Substitutions in a nanobody directed against BenM

The site on BenM, a bacterial helix-turn-helix transcriptional regulator, mixes oily and charged chemistry on a mostly helical surface. A binder must cover exposed aromatic and aliphatic side chains while accommodating the acids, bases and amides beside them. All structures and binding effects described here are computed, and none is measured.

Target sequence: MQSNFLELVKVFVEIVDAGSLTRAAENLRMHRPAVTRALQQLEHSNGVRLLQRTTRQIYLTPEGKDFYHRSKP

Starting nanobody: QVQLQESGGGLVQAGGSLRLSCAASEHNSSISFLGWFRQAPGKEREFVAAILRGGSFTYYADSVKGRFTISRDNAKRTQYLQMSSLKPEDTAVYYCAAIELVRRSSPLEFIIYWGQGTQVTVSS

This is the structural model for those sequences.
């Protein structure tokens, strides 16, 4: 249980870096639904959206941008 | 290296409250999250709570949601864990943590800097 938070952060950062949930899933060797659930779990914990999607693109919300920049070395 | 010092542990009755404090010896811009973990006798160290360095985002283990609150005083380089509605199963050594995200390869890696721990004992 102790590593669940860190795994959620890892997934979020990879989604942003890869530019897609599908590619993040491939890079992390995860099922795509598990990637989606991890993102949702992180968002639900604070009642915010970190990502927004349009047709074929994802982009950071203001909250997601803040989280990403502070969680990236 | 960042050095962490916990305080505020002790003995408390079930239903009671304690506030743990953790002071950092220096500002380290590579630290992304501050947090608390705990270790009960015979169990592995488990995550309790984390806060984004900057104070805007928090995350809690399910077992403590609604009872514990993590916060930070940026000016004092000190983080706090307010524990309420304490239960005997919360008995553990509590460790302050600073978490550095290291991107050397995909996926992300973490380095965790630990305090020395403070004992919390909740009696029934």
């Amino acid at each position: 249980m102790q590593s669940n938070f860190l795994e959620l952060v890892k997934v979020f950062v990879e989604i942003v870096d890869a530019g897609s949930l599908t590619r993040a899933a491939e890079n992390l060797r995860m099922h795509r639904p598990a990637v989606t659930r991890a993102l949702q779990q992180l968002e639900h914990s604070n009642g915010v959206r970190l990502l927004q999607r349009t047709t074929r693109q994802i982009y950071l919300t203001p909250e997601g941008k803040d989280f990403y920049h502070r969680s990236k070395p | 290296q960042v050095q962490l010092q916990e305080s505020g542990g002790g003995l408390v009755q079930a239903g009671g409250s304690l506030r743990l404090s953790c002071a950092a010896s220096e500002h380290n811009s590579s630290i992304s999250f501050l947090g608390w973990f705990r270790q009960a006798p015979g169990k592995e160290r488990e995550f309790v709570a984390a806060i984004l360095r900057g104070g805007s985002f928090t995350y809690y283990a399910d077992s403590v949601k609604g009872r514990f609150t993590i916060s930070r005083d940026n000016a004092k380089r000190t983080q706090y864990l307010q524990m309420s509605s304490l239960k005997p199963e919360d008995t553990a050594v509590y460790y302050c943590a600073a978490i550095e995200l290291v991107r050397r390869s995909s996926p992300l890696e973490f380095i965790i800097y630990w305090g020395q721990g403070t004992q919390v004992t909740v009696s029934s």

Residues are numbered sequentially along each chain, without an antibody numbering scheme. Every substitution is made in the binder, and each trial is compared with the incumbent, the best design up to that point.

Trial 1. Tyrosine 59 to leucine is combined with serine 106 to aspartate. In CDR2, Tyr59 lies against target Phe5, Leu8 and Ser45 and hydrogen-bonds to Gln41, while Ser106 in CDR3 grazes target Glu14. The pair is predicted to hurt binding severely and is discarded. The variant has no reliable pose, so its contacts cannot be read. Losing the ring and hydroxyl could be responsible, as could placing an acid near the target's glutamate.

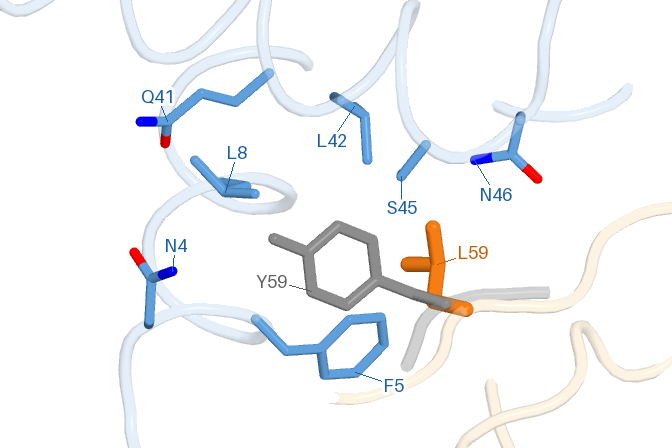
Tyrosine 59 to leucine near target Phe5, Leu8, Gln41 and Ser45, with the old side chain gray, the new one orange and target residues blue. Throughout, dashed lines are the polar contacts of just the one model drawn; the text counts only contacts that most of the models share.

Trial 2. Arginine 103 to leucine accompanies isoleucine 112 to serine, both in CDR3. Arg103 forms a salt bridge with target Asp17, and Ile112 brushes target Leu6. Applied to this binder, the pair is predicted to be detrimental and is dropped. Leu103 rests on target Val13 and Lys72, while Ser112 makes no lasting contact. The new packing may not repay the lost charge pair and hydrophobic bulk, but the two effects are not separated.

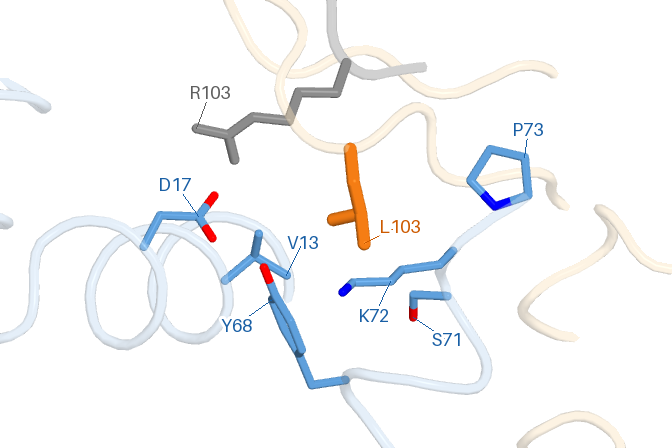
Arginine 103 to leucine, with target Val13, Asp17 and Lys72.

Trial 3. Arginine 53 to glutamine alters a CDR2 residue whose backbone hydrogen-bonds to target Arg70. Predicted engagement with the target remains about steady, and the incumbent stays. Gln53 keeps the bond, as suits an interaction made by the main chain. The salt bridge from binder Arg103 to target Asp17 disappears without evident cost.

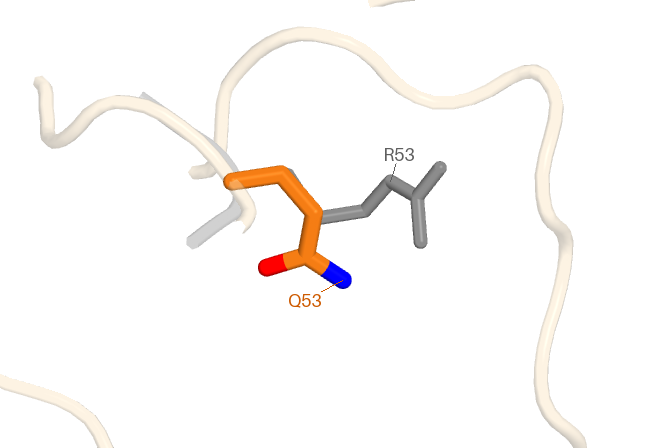
Arginine 53 to glutamine, with no target residue near enough to draw.

Trial 4. Phenylalanine 57 to leucine replaces a CDR2 ring seated against target Leu42, Asn46 and Phe67. The modelled interface weakens, and phenylalanine is retained. Leu57 still meets target Asn46 and Phe67 but loses Leu42, which binder Tyr59 now touches. The smaller side chain probably fills this hydrophobic space less completely than a flat ring.

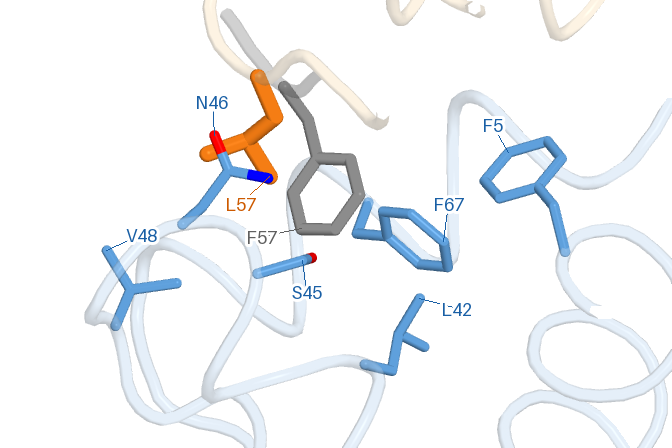
Phenylalanine 57 to leucine, with target Leu42, Asn46 and Phe67.

Trial 5. Isoleucine 112 to tyrosine enlarges a residue that only skims target Leu6. The variant is predicted to be affinity-enhancing and becomes the incumbent. Tyr112 packs against that leucine, and binder Arg53, Leu101 and Phe110 gain packing with target Arg70, Val13 and Val9, respectively. The benefit may come from the ring's longer reach, from a resettling of the wider interface, or from both.

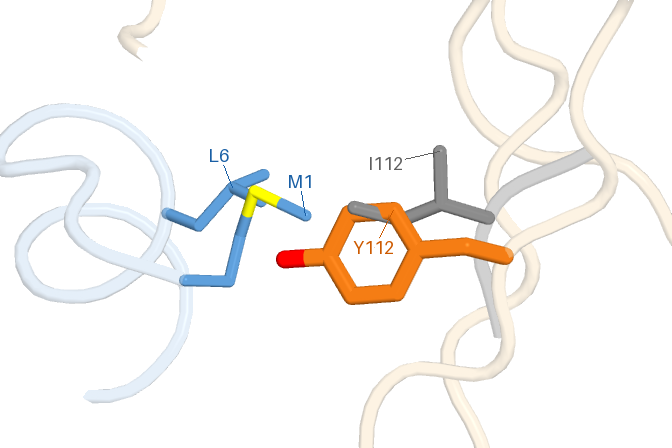
Isoleucine 112 to tyrosine, with target Met1 and Leu6.

Trial 6. Arginine 53 to glutamine is paired with tyrosine 112 to valine. In the incumbent, these residues lean on target Arg70 and Leu6, respectively. Predicted affinity decreases, and neither substitution is kept. Gln53 makes a backbone hydrogen bond to target Arg70, and Val112 has no stable partner. Binder Ser32 shifts from target Ser71 to Arg70, and binder Ser56 loses a hydrogen bond to target Asp66. The glutamine's earlier neutrality casts suspicion on the short valine, although the background has since changed.

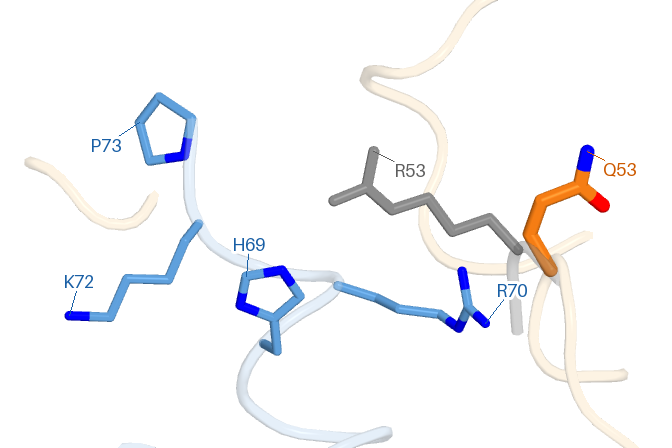
Arginine 53 to glutamine, with target His69, Arg70, Lys72 and Pro73.

Trial 7. Proline 107 to arginine changes a CDR3 residue that meets target Lys10 in the starting design but has no persistent contact in the incumbent. The substitution is predicted to help binding and is carried forward. Arg107 also makes no persistent contact, so the interface offers no direct explanation. Removing proline's backbone constraint may let the loop settle differently.

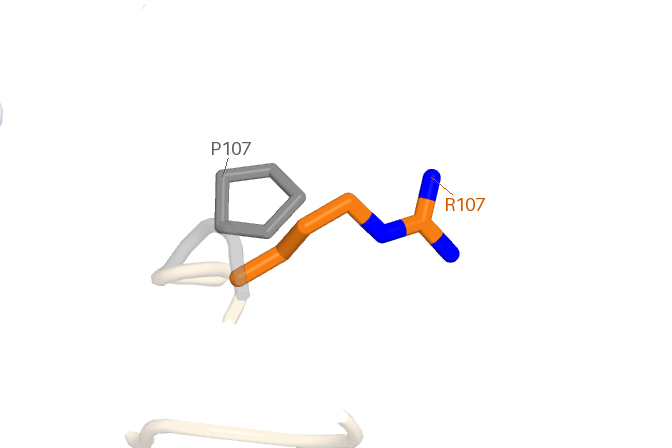
Proline 107 to arginine, with no target residue within drawing range.

Trial 8. Isoleucine 99 to leucine is made together with tyrosine 112 to isoleucine. In CDR3, Ile99 contacts target Leu6, and Tyr112 now covers target Met1 and Leu6. The combination is predicted to be beneficial and becomes the incumbent, with Arg107 retained. Leu99 only grazes target Phe5 and Leu6, and Ile112 only grazes Leu6. Binder Ser32 also loses a hydrogen bond to target Ser71, and binder Phe57 loses contact with target Phe5. These sparser contacts do not explain the gain, and neither substitution can be credited alone.

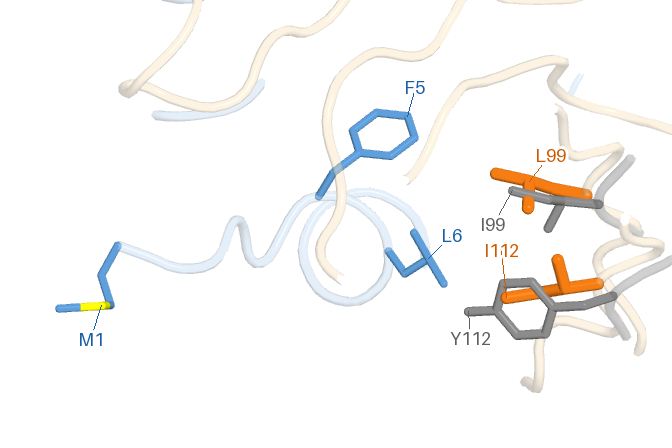
Tyrosine 112 to isoleucine and isoleucine 99 to leucine, with target Met1, Phe5 and Leu6.

Trial 9. Glycine 54 to aspartate is combined with phenylalanine 110 to tyrosine. The backbone of Gly54 in CDR2 hydrogen-bonds to target Arg70, and Phe110 in CDR3 covers target Leu6, Val9 and Lys10. Predicted engagement fades sharply, and the pair is rejected. Asp54 forms a salt bridge with target Arg70, but binder Arg53 loses its packing and a hydrogen bond there. Tyr110 bonds to the backbone of target Leu6 and loses Val9. The new polar interactions plausibly displace better ones, though either substitution could dominate.

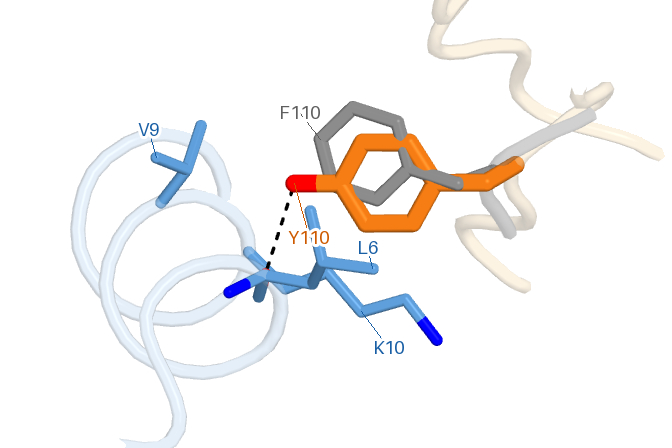
Phenylalanine 110 to tyrosine, with target Leu6, Val9 and Lys10.

Trial 10. Threonine 58 to serine accompanies leucine 101 to histidine. Thr58 in CDR2 makes a backbone hydrogen bond to target Asn46, and Leu101 in CDR3 sits on target Val13. The modelled interface is much weaker, and the incumbent stands. Ser58 keeps its bond and adds another to the same asparagine. His101 leaves Val13 to pack and hydrogen-bond at target Ser71, while binder Arg53 loses a bond to target Arg70. Uncovering the hydrophobic valine is a plausible cost, but it is not isolated.

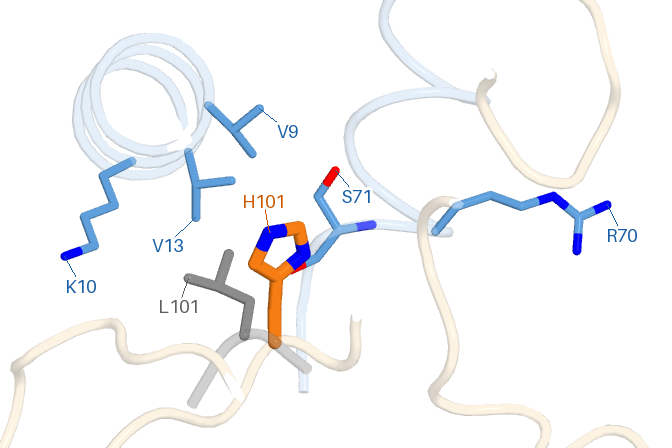
Leucine 101 to histidine, with target Val13, Arg70 and Ser71.

Trial 11. Serine 105 to glycine removes a CDR3 side chain with no regular target partner. The variant is predicted to be affinity-preserving and is not adopted. Gly105 likewise stays clear of the target, and binder Leu101 gains contact with target Lys10. The serine side chain apparently contributes little.

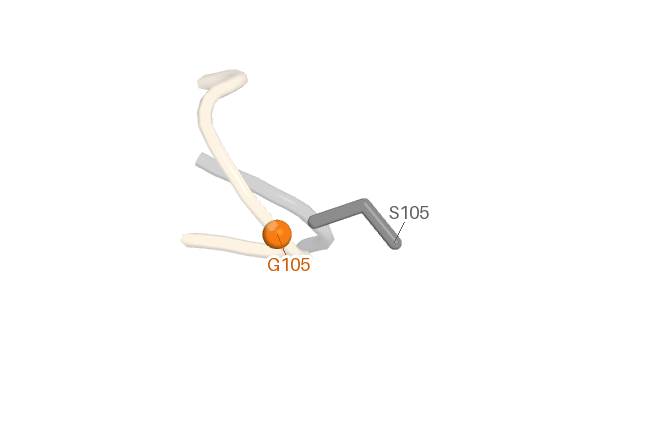
Serine 105 to glycine, with no target residue close enough to show.

Trial 12. Asparagine 28 to aspartate adds a charge at a CDR1 position without sustained target contact. Predicted affinity roughly matches that of the incumbent, which is retained. Asp28 finds no partner, which probably explains the indifference. Binder Ser32 gains a hydrogen bond to target Ser71 and binder Leu101 reaches target Lys10, with no clear benefit.

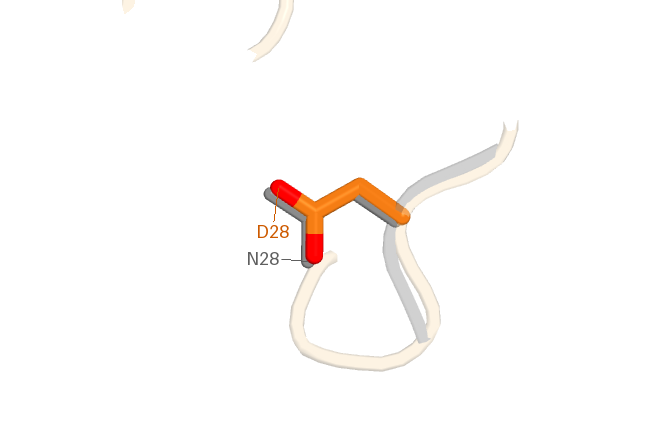
Asparagine 28 to aspartate, with no target residue near enough to appear.

Trial 13. Phenylalanine 57 to tryptophan is paired with leucine 101 to threonine. Phe57 contacts target Leu42, Asn46 and Phe67, and Leu101 contacts target Val13. The pair is predicted to hurt binding and is set aside. Trp57 keeps those partners and adds target Leu50, while Thr101 moves from Val13 to target Ser71 and Pro73. Binder Glu109 gains a salt bridge to target Lys10, but binder Arg103 and Leu108 lose target Glu14. As with histidine, a polar residue at 101 may pull CDR3 out of place, although crowding by tryptophan cannot be excluded.

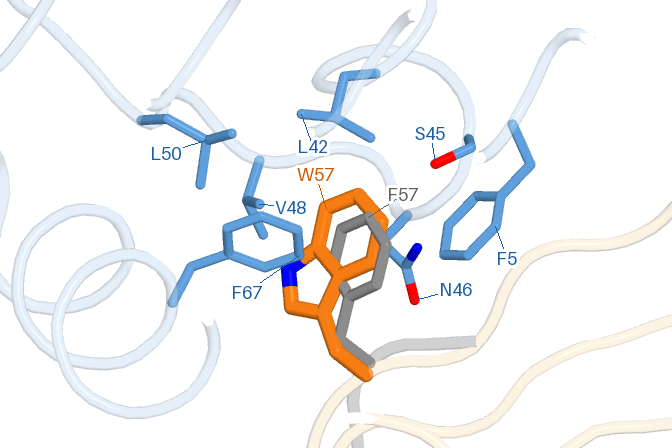
Phenylalanine 57 to tryptophan, with target Leu42, Asn46, Leu50 and Phe67.

Trial 14. Leucine 108 to alanine shortens a CDR3 side chain lying across target Lys10, Val13 and Glu14. The substitution is predicted to be detrimental, so leucine stays. Ala108 retains only a glancing contact with target Lys10. Lysine and glutamate carry nonpolar methylene groups behind their charged tips, and leucine probably buries these together with the valine, which a methyl group cannot do.

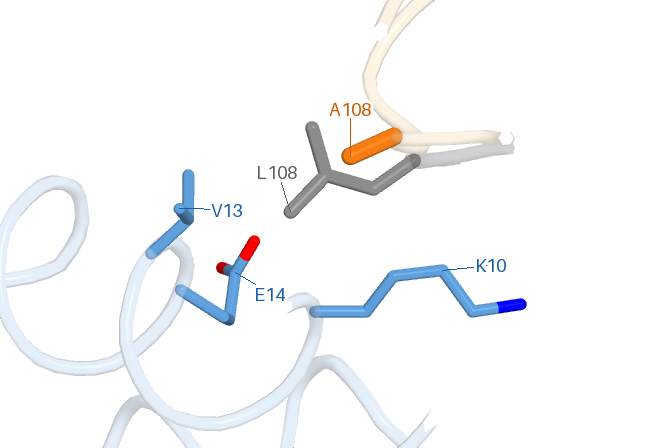
Leucine 108 to alanine, with target Lys10, Val13 and Glu14.

Trial 15. Glutamate 100 to arginine reverses the charge of a CDR3 residue that has no consistent target contact. Predicted engagement holds about level, and the incumbent is unchanged. Arg100 is also unpaired, suggesting that charge matters little here. Binder Ser32 gains a hydrogen bond to target Ser71 as binder Arg53 loses one to target Arg70.

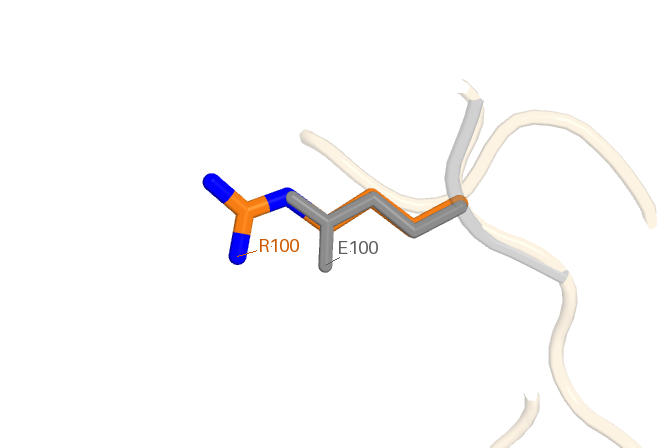
Glutamate 100 to arginine, with no target residue close enough to draw.

Trial 16. Phenylalanine 57 to isoleucine puts a branched side chain in place of the ring that meets target Leu42, Asn46 and Phe67. The modelled interface weakens, and the substitution is dropped. Like leucine, Ile57 keeps target Asn46 and Phe67 but misses Leu42. The agreement between these single substitutions suggests that hydrophobicity is insufficient without the reach of a ring.

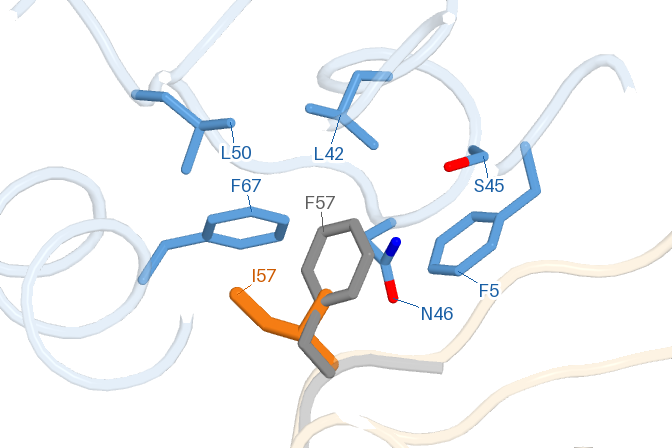
Phenylalanine 57 to isoleucine, with target Leu42, Asn46 and Phe67.

Trial 17. Threonine 58 to methionine is combined with phenylalanine 110 to leucine. Thr58 bonds through its backbone to target Asn46, and Phe110 spans target Leu6, Val9 and Lys10. The variant is predicted to be strongly affinity-lowering and is discarded. Met58 preserves the backbone bond, whereas Leu110 holds only target Leu6. Both replacements of Phe110 thus lose Val9, a plausible shared cost, though neither is tested alone.

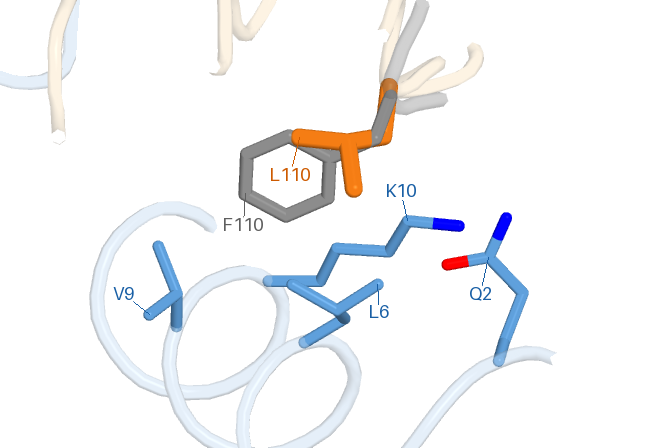
Phenylalanine 110 to leucine, with target Leu6, Val9 and Lys10.

Trial 18. Isoleucine 112 to tryptophan places a large ring system where the incumbent lightly touches target Leu6. Predicted affinity decreases, and isoleucine remains. Both Trp112 and binder Leu99 now pack against that leucine, so lost contact does not explain the result. Given tyrosine's earlier gain beside binder Ile99, the preference at 112 may depend on exact shape and on neighboring residues.

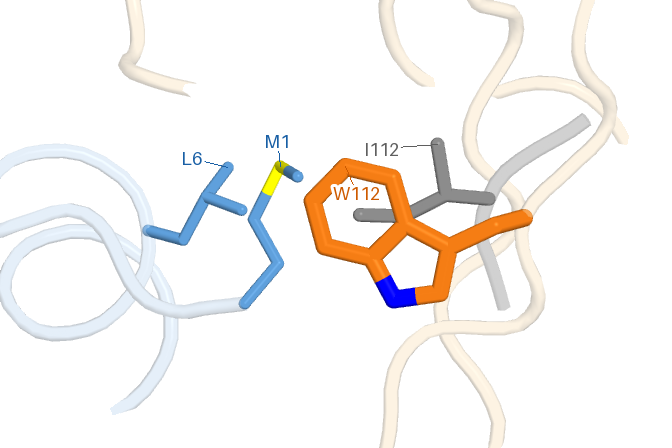
Isoleucine 112 to tryptophan, with target Met1 and Leu6.

Trial 19. Tyrosine 59 to lysine accompanies leucine 101 to valine. Tyr59 contacts target Phe5, Leu8, Gln41 and Ser45, and Leu101 rests on target Val13. The pair is predicted to hurt binding severely and is rejected. No dependable pose emerges from which to read contacts. Both variants lacking Tyr59 behave this way, suggesting that it anchors the interface, although each carries a second substitution.

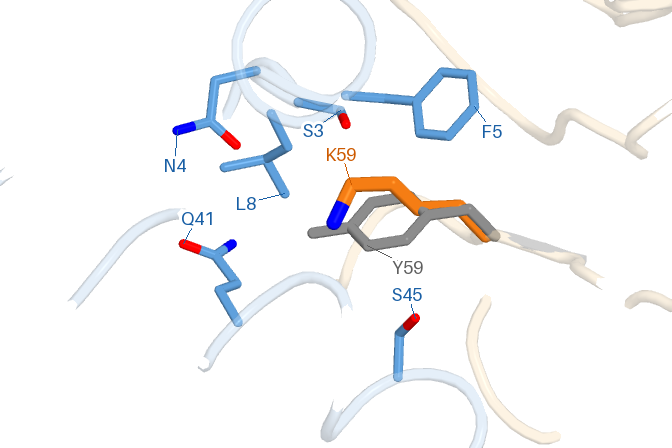
Tyrosine 59 to lysine, laid onto the earlier design's pose, with target Phe5, Leu8, Gln41 and Ser45.

The best design is the incumbent established in trial 8. It differs from the start by isoleucine 99 to leucine and proline 107 to arginine, with position 112 returned to isoleucine. It is predicted to bind far better than the start, and its interface is modelled with confidence.

Final nanobody: QVQLQESGGGLVQAGGSLRLSCAASEHNSSISFLGWFRQAPGKEREFVAAILRGGSFTYYADSVKGRFTISRDNAKRTQYLQMSSLKPEDTAVYYCAALELVRRSSRLEFIIYWGQGTQVTVSS

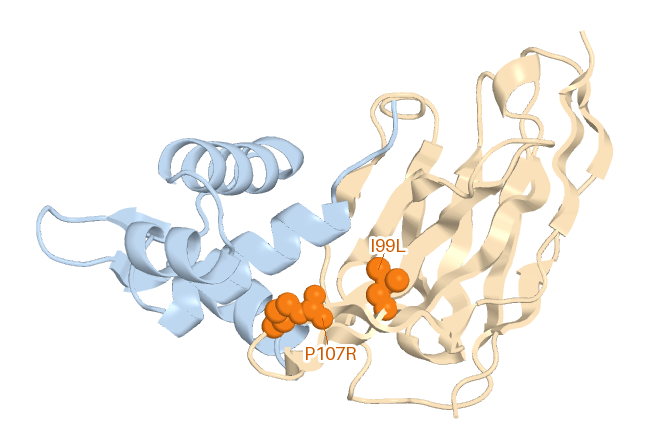
The final complex, with the target pale blue, the binder pale orange and side chains that differ from the start as orange spheres.

Against this target, the predictions favor close nonpolar coverage with polar contacts around it. Binder Phe33, Phe47, Ala50 and Tyr59 surround target Phe5, while binder Phe33, Leu52 and Phe57 cover target Phe67. Single substitutions give the clearest support to an aromatic ring at binder position 57, reaching target Leu42, and a leucine-sized side chain at 108, lying across target Lys10, Val13 and Glu14. Paired substitutions suggest keeping binder Tyr59 for its ring and its bond to target Gln41, Phe110 for coverage of target Val9, and Leu101 over target Val13.

Among the polar contacts, the modelled interface uses binder Arg103 against target Glu14 and Asp17, and the backbones of binder Arg53, Gly54 and Thr58 against target Arg70 and Asn46. Away from close contact, the predictions favor arginine over proline at binder position 107 and, as a pair, Leu99 with Ile112, for reasons the contacts leave open. They are indifferent to the substitutions tried at 28, 100 and 105. They disfavor shrinking the main packing residues, placing tryptophan at 112, and trading nonpolar coverage for extra hydrogen bonds or salt bridges.